# Designing a minibinder against a DUF951 domain-containing protein

The target, a DUF951 domain-containing protein from Bacillota: MLLKRKKNKSGGENSMADFIRYHTGDTVQLKKAHPCGSDEWEVMRTGVDFIIICKGCGHRVMVPRPKFEKSVKKILQRAEKES

The starting design, a 94-residue minibinder: QSSIIIEFERLYEENGRGAYLRKLEYDEETDEFLFAFATPEEDDDDGMLELFIFSRNEIRSKKDALKAMRYIRKRTGADLSEIEEEIIEFLLNL

Backbone model:
């Protein structure tokens, strides 16, 4: 087995491009349905890696930001919060 | 602001089936451990990792850590035996 211990690191966004901003608590629809039949997901964490939860079955996944952004069909509901 | 992360390479080919632990992270903001698993067959796009999340309060002893790993093994079929000691050290020595 190959095991590597890596650096302490958290996700940071270094993009200068004009991207859609996602926030924790947003509900999104993905282009591809989860095997449970639902395509609605709640954003749990944003950043370099997103954490999202399937609203149909509660399945939790981590997905790289570029992959997540390509997978989103639309934002269904924004989280209710202010800065 | 930063999380503490251990990243793992894929297990060697002798055992090349089932889920494997890709990343173990401690999230300082939520005080949680995140176990991120991949499977070689289902994640051909390699974009979505299944998560198991435990609050640090749930893992206060070696017994707690072993219980969490047994739960994960039952749900995923993953073999954590070769990295068990490293996982325990990470969970208990922040």
């Amino acid at each position: 087995m190959l095991l590597k211990r890596k650096k302490n690191k958290s996700g940071g966004e270094n993009s200068m491009a004009d991207f859609i901003r996602y926030h924790t608590g947003d509900t999104v629809q993905l282009k591809k349905a989860h095997p449970c039949g639902s395509d609605e997901w709640e954003v749990m964490r944003t950043g370099v890696d997103f954490i999202i939860i399937c609203k149909g079955c509660g399945h939790r996944v981590m997905v790289p930001r570029p992959k997540f952004e390509k997978s989103v069909k639309k934002i269904l509901q924004r989280a209710e919060k202010e800065s | 602001q930063s999380s503490i992360i251990i990243e793992f390479e894929r297990l060697y080919e002798e055992n090349g089936r089932g889920a494997y632990l890709r990343k173990l992270e401690y999230d300082e903001e939520t005080d949680e451990f995140l176990f991120a698993f991949a499977t070689p067959e289902e994640d051909d796009d390699d974009g979505m990792l299944e998560l198991f999340i435990f609050s640090r309060n749930e893992i206060r002893s070696k017994k707690d850590a072993l219980k969490a790993m047994r739960y994960i093994r039952k749900r995923t079929g993953a073999d954590l035996s070769e990295i068990e000691e490293e996982i325990i050290e990470f969970l208990l020595n922040l």

The site centred on a target strand running from His59 to Pro64. In the starting model, the binder's fourth strand paired with it through backbone hydrogen bonds, from Leu49 to target Met62 and from Leu51 to target Arg60. The binder's second strand formed salt bridges with target Arg45 and Asp49, while its first strand and second helix met the target's N-terminal tail.

All structures and interface effects described here were computed, not measured. Each variant was built on the working design, the best so far, and replaced it only by outranking it. Mutations always refer to the binder.

## Variant 1

Lys23Ala + Ile53Glu scored far below the starting design. Binder Lys23 had formed a salt bridge with target Asp49, and Ile53 had only grazed target Arg60. The variant could not be docked reliably. Alanine cannot pair with an acid, which may have mattered, though burdening the fourth strand with another charge could also have contributed.

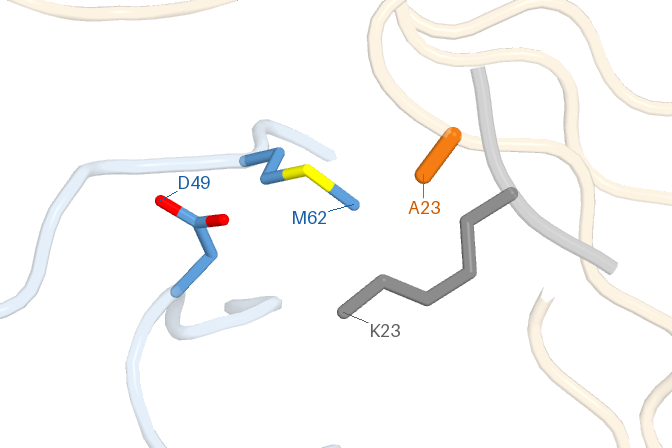
Lys23Ala near target Asp49 and Met62, with the old side chain gray, the new one orange and target residues blue. Only one of the repeated predictions is pictured each time, with dashes for its possible hydrogen bonds; only those that persist from model to model count as bonds in the text.

## Variant 2

Ser3Asp + Leu51Ile ranked worse, leaving the binder's placement uncertain. Binder Ser3 had been peripheral, but Leu51 had packed against target Ile51, Arg60, Val61 and Met62. Isoleucine branches closer to the backbone than leucine and may have fitted that surface less well.

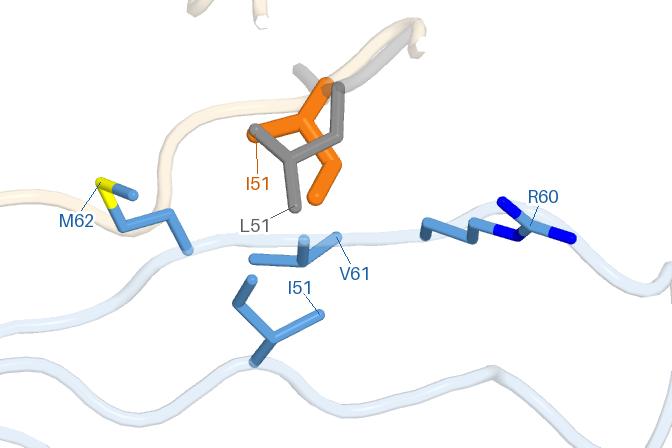
Leu51Ile with target Ile51, Arg60, Val61 and Met62.

## Variant 3

Gln1His + Ala36Met came out far behind in the prediction, with no dependable binding mode. Binder Gln1 had brushed target Ser10, and Ala36, on the third strand, had just reached target Met62. Such light contacts explained little, although a methionine at 36 might have crowded the paired strands.

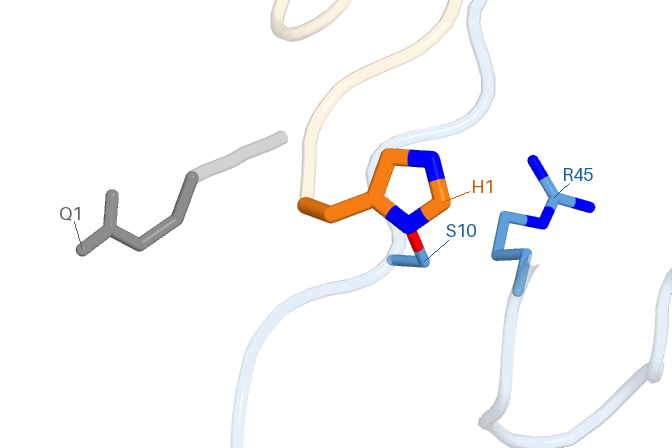
Gln1His near target Ser10 and Arg45.

## Variant 4

Phe8Tyr + Glu25Asp ranked much worse. Binder Phe8 had rested on target Leu3, and Glu25 had formed a salt bridge with target Arg45. Aspartate keeps the charge but shortens its reach, while tyrosine adds a polar hydroxyl to a greasy contact. The modelled complex was too uncertain to show whether either was responsible.

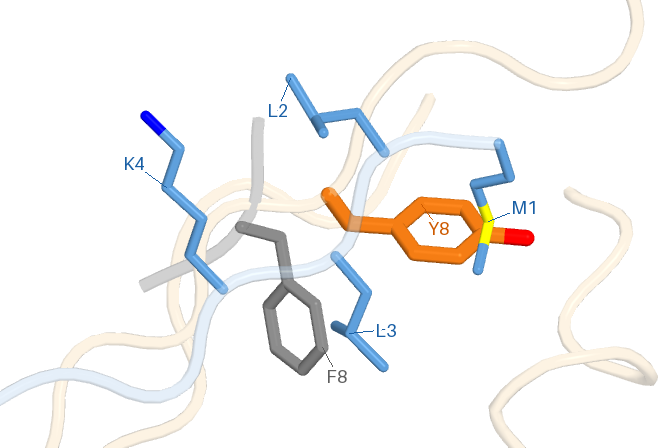
Phe8Tyr laid onto the earlier design's pose, beside target Met1 to Lys4.

## Variant 5

Ser3Gln + Leu49Arg was predicted to weaken binding. Binder Arg49 kept the backbone hydrogen bond to target Met62 but lost leucine's packing against it, suggesting that the side chain mattered too. Gln3 made only glancing contacts. Elsewhere, binder Ile53 gained packing on target Arg60, and binder Glu9 lost its salt bridge to target Lys4.

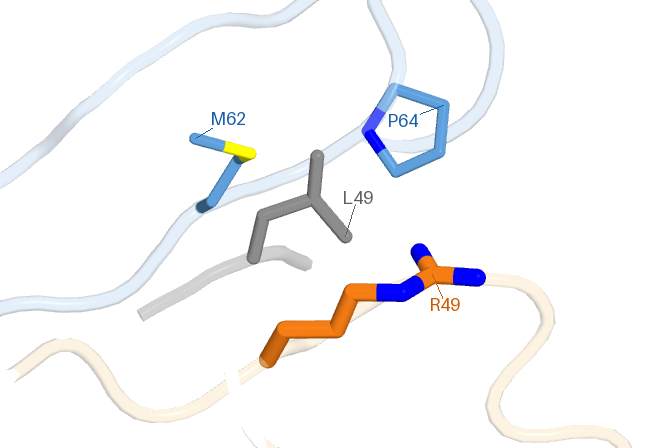
Leu49Arg beside target Met62 and Pro64.

## Variant 6

Glu9Met + Gly47Leu scored level with the working design and was not kept. On the first strand's following loop, binder Met9 gave up the salt bridge to target Lys4. Leu47 packed against target Lys67, which the glycine had hardly reached. The gain and loss may have cancelled, or both may have been minor.

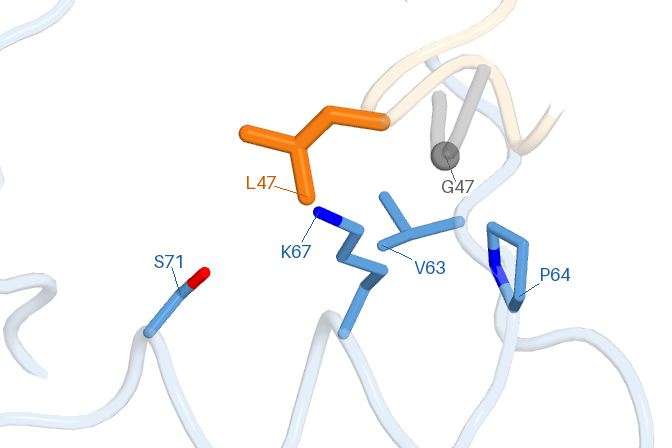
Gly47Leu near target Val63, Pro64, Lys67 and Ser71.

## Variant 7

Ala36Leu + Ile83Val fell far below the working design, and no reliable complex emerged. Binder Ile83 had packed on target Met1, and valine offers less surface. This was also another enlargement of binder Ala36 that accompanied a steep drop, consistent with limited room near target Met62.

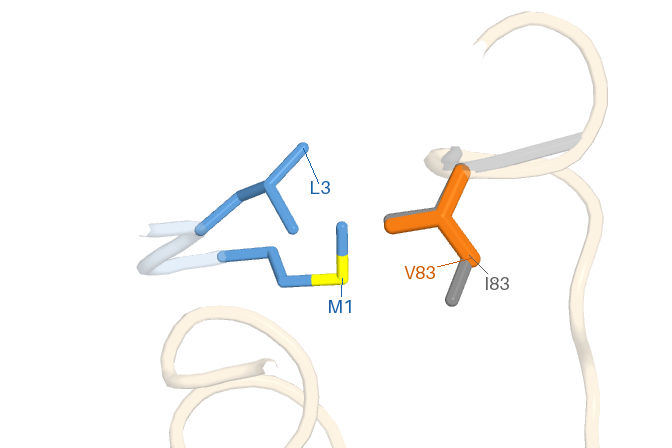
Ile83Val laid onto the earlier design's pose, near target Met1 and Leu3.

## Variant 8

Glu50Ser + Leu51Phe ranked far worse, without a trustworthy docking. Binder Glu50 had lain against target His59, which serine would struggle to reach. Phenylalanine, like isoleucine earlier, kept position 51 hydrophobic but changed its shape. The surface around target Ile51 and Met62 may suit leucine specifically, though neither substitution was tested alone.

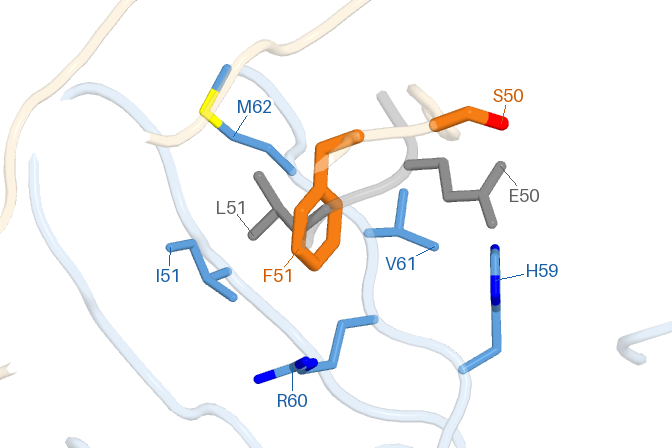
Leu51Phe + Glu50Ser with target Ile51 and His59 to Met62.

## Variant 9

Glu25Trp + Ile83Phe scored far below the working design. Tryptophan removed the binder acid that had paired with target Arg45, and phenylalanine added bulk where Ile83 had met target Met1. The binder found no well-defined position, so there was no evidence of either ring making a useful replacement contact.

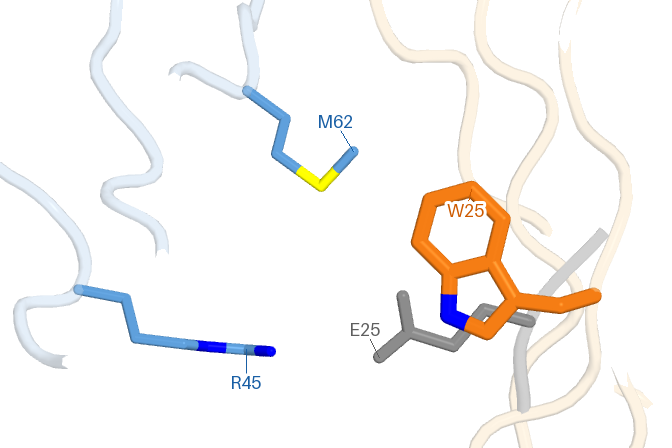
Glu25Trp near target Arg45 and Met62.

## Variant 10

Glu42Tyr + Glu89Asp came out ahead in the prediction and became the working design. Neither binder glutamate had held a steady target contact. Tyr42, in the loop before the fourth strand, now hydrogen-bonded to target His34 and packed on both His34 and Val61, a site suited to a ring with a polar tip. Asp89, in the second helix, gained a salt bridge to target Arg5. Either or both could have produced the improvement.

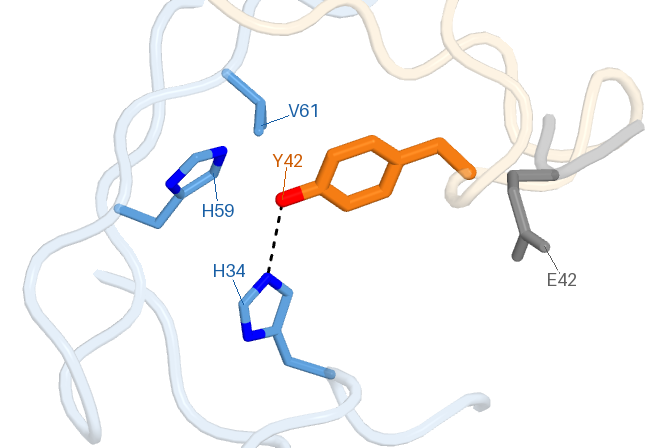
Glu42Tyr with target His34, His59 and Val61, the old binder laid onto the new pose.

## Variant 11

Glu25Pro + Leu49Arg ranked far worse than the new working design, and its docking was unreliable. Proline removed the acid facing target Arg45 and probably disturbed the binder's second strand, since it lacks a backbone NH. Arginine again replaced the leucine that had packed on target Met62.

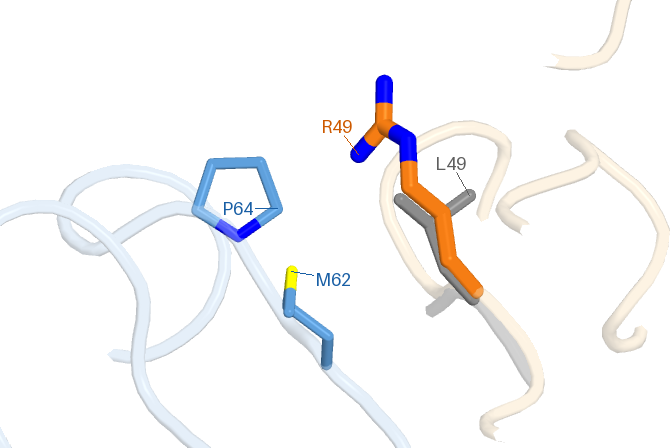
Leu49Arg near target Met62 and Pro64.

## Variant 12

Ser3Thr + Glu7Met left the ranking essentially unchanged and was set aside. The binder's first strand lost the Ser3 hydrogen bond to target Ser10 and the Glu7 salt bridge to target Lys6. Binder Ile6, Glu9 and Glu86 also lost contacts with the tail, and Glu25 came close to the like-charged target Asp49. That so much could go at little cost suggested that these tail contacts contributed little.

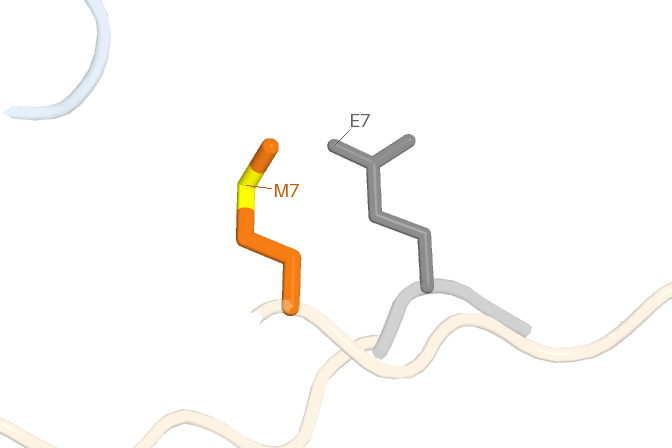
Glu7Met, the old binder laid onto the new pose, with no target residue close enough to draw.

## Variant 13

Lys23Arg + Asp43Glu scored about the same as the working design, which stayed in place. Binder Arg23 preserved the salt bridge to target Asp49 and the packing on target Met62, though it approached the positive target Lys9 and Arg45. Binder Glu43 did not keep aspartate's salt bridge to target Lys32, and binder Asp46 lost its own to that lysine. Either base seemed acceptable at 23, and the Lys32 bridges appeared dispensable here.

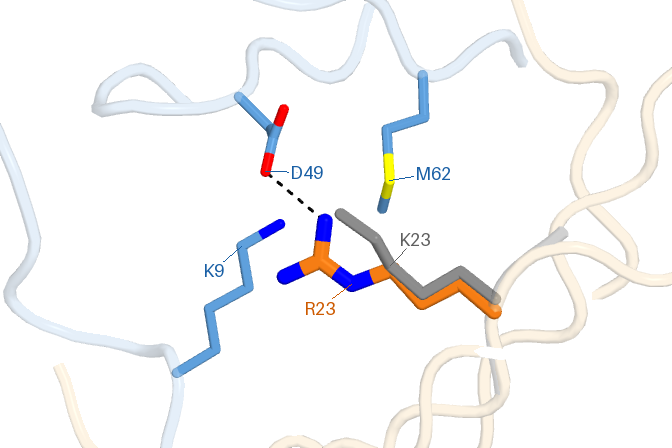
Lys23Arg with target Lys9, Asp49 and Met62.

## Variant 14

Asp46Thr + Asp89Val ranked far better and became the working design. Binder Thr46 traded a salt bridge with target Lys32 for faint contact with target Val63 and Lys67. Val89 gave up the bridge to target Arg5, and binder Glu7, Phe8 and Glu9 lost their tail contacts. These losses did not explain the gain. Removing an acid from a strongly acidic binder loop may have eased internal repulsion, but the two mutations were never separated.

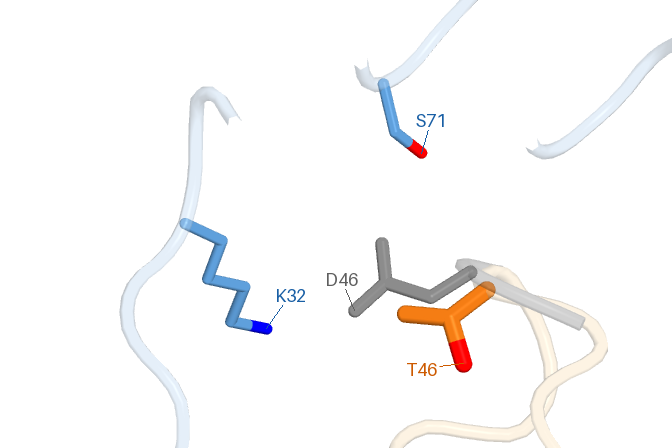
Asp46Thr near target Lys32 and Ser71.

## Variant 15

Glu50Arg + Glu86Asp tied, roughly, with the working design and was not adopted. Binder Arg50 hydrogen-bonded to and packed on target His59, which Glu50 had by now only skimmed. Position 86 had no steady target contact with either acid. The pose shifted, and the added contacts brought no net benefit.

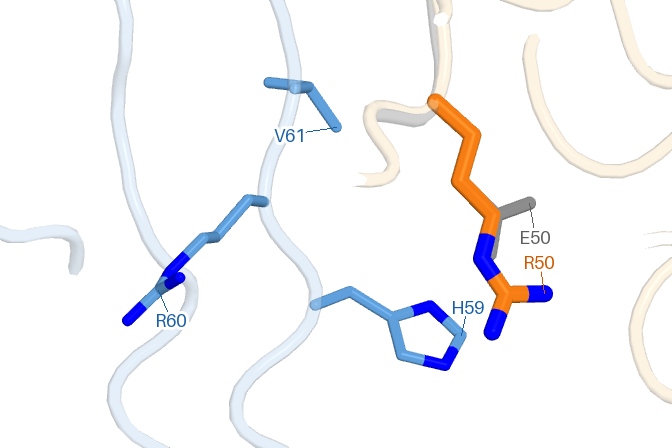
Glu50Arg with target His59, Arg60 and Val61.

## Variant 16

Thr46Tyr + Gly47Met was predicted to weaken binding greatly. Yet binder Tyr46 packed on target Leu30, Lys32 and Ser71 and hydrogen-bonded to the Lys32 backbone, while binder Glu86 gained packing on target Leu3. Met47 stayed at the margin of the interface. The new contacts could not account for the drop, but the pose shifted, so the bulkier loop may have displaced the binder from a better fit.

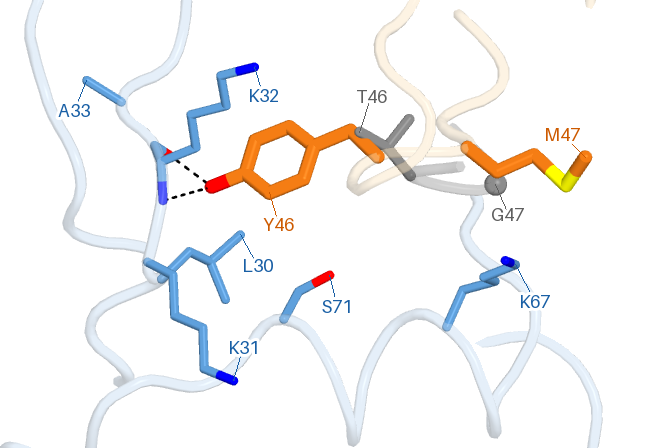
Thr46Tyr + Gly47Met near target Leu30, Lys32, Lys67 and Ser71, the old binder laid onto the new pose.

## Variant 17

Ser3Gln + Thr46Glu came out far behind in the prediction. Binder Gln3 had no steady contact, and Glu46 only grazed target Lys67. The pose moved, and binder Asp43 lost its salt bridge to target Lys32, a loss tolerated in variant 13. The result fitted the idea that an acid at 46 was unfavorable, although Gln3 had also appeared in an earlier lower-ranked variant.

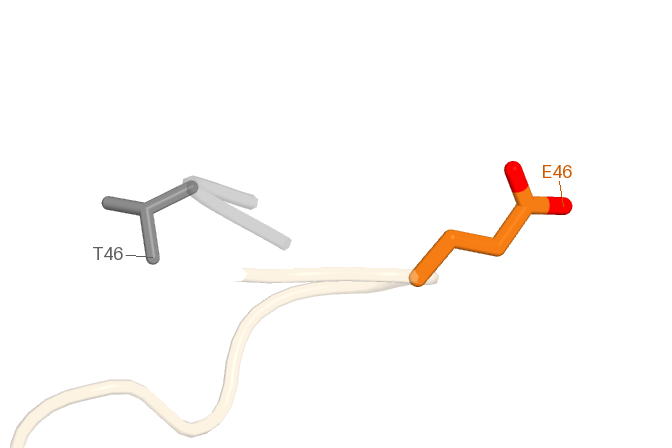
Thr46Glu, the old binder laid onto the new pose, with no target residue close enough to draw.

## The final design

The best design overall was variant 14: QSSIIIEFERLYEENGRGAYLRKLEYDEETDEFLFAFATPEYDDDTGMLELFIFSRNEIRSKKDALKAMRYIRKRTGADLSEIEEEIIVFLLNL

It differed from the start by Glu42Tyr + Asp46Thr + Glu89Val, ranked far above it, and had a confidently predicted interface.

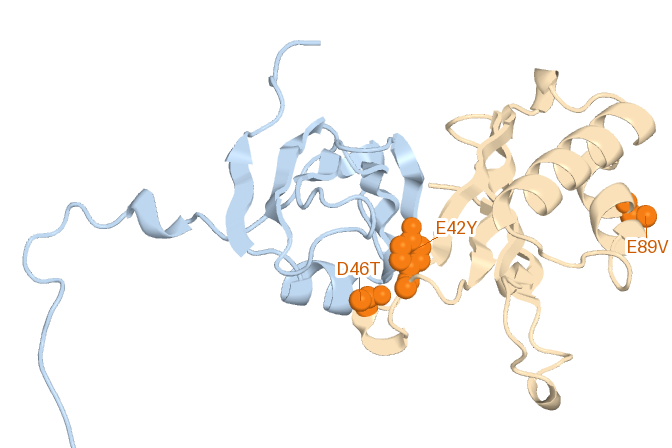
The final complex, with the target pale blue, the binder pale orange and the side chains that differ from the start as orange spheres.

## What this target wants from a binder

Because mutations came in pairs, preferences at single positions remained inferences. The predictions favored a binder strand paired with target Arg60 and Met62, with leucines at 49 and 51 covering Met62 and, from 51, target Ile51. Alongside them, binder Met48 packed on target Val61 and Val63, and Ile53 on target Arg60. On the second strand, they favored lysine or arginine at 23 opposite target Asp49, and glutamate at 25, with Asp27 beside it, opposite target Arg45.

In the binder loop, the favored combination was tyrosine at 42 against target His34 and Val61, and a small, neutral threonine at 46. Binder Asp43 paired with target Lys32, and the Asp45 backbone hydrogen-bonded to target Lys67.

The predictions argued against enlarging binder Ala36, reshaping Leu51, charging position 49, shortening or removing the acid at 25, or placing an acid or a bulky ring at 46. Salt bridges to the target's N-terminal tail appeared expendable, and extra contacts alone did not ensure stronger predicted binding.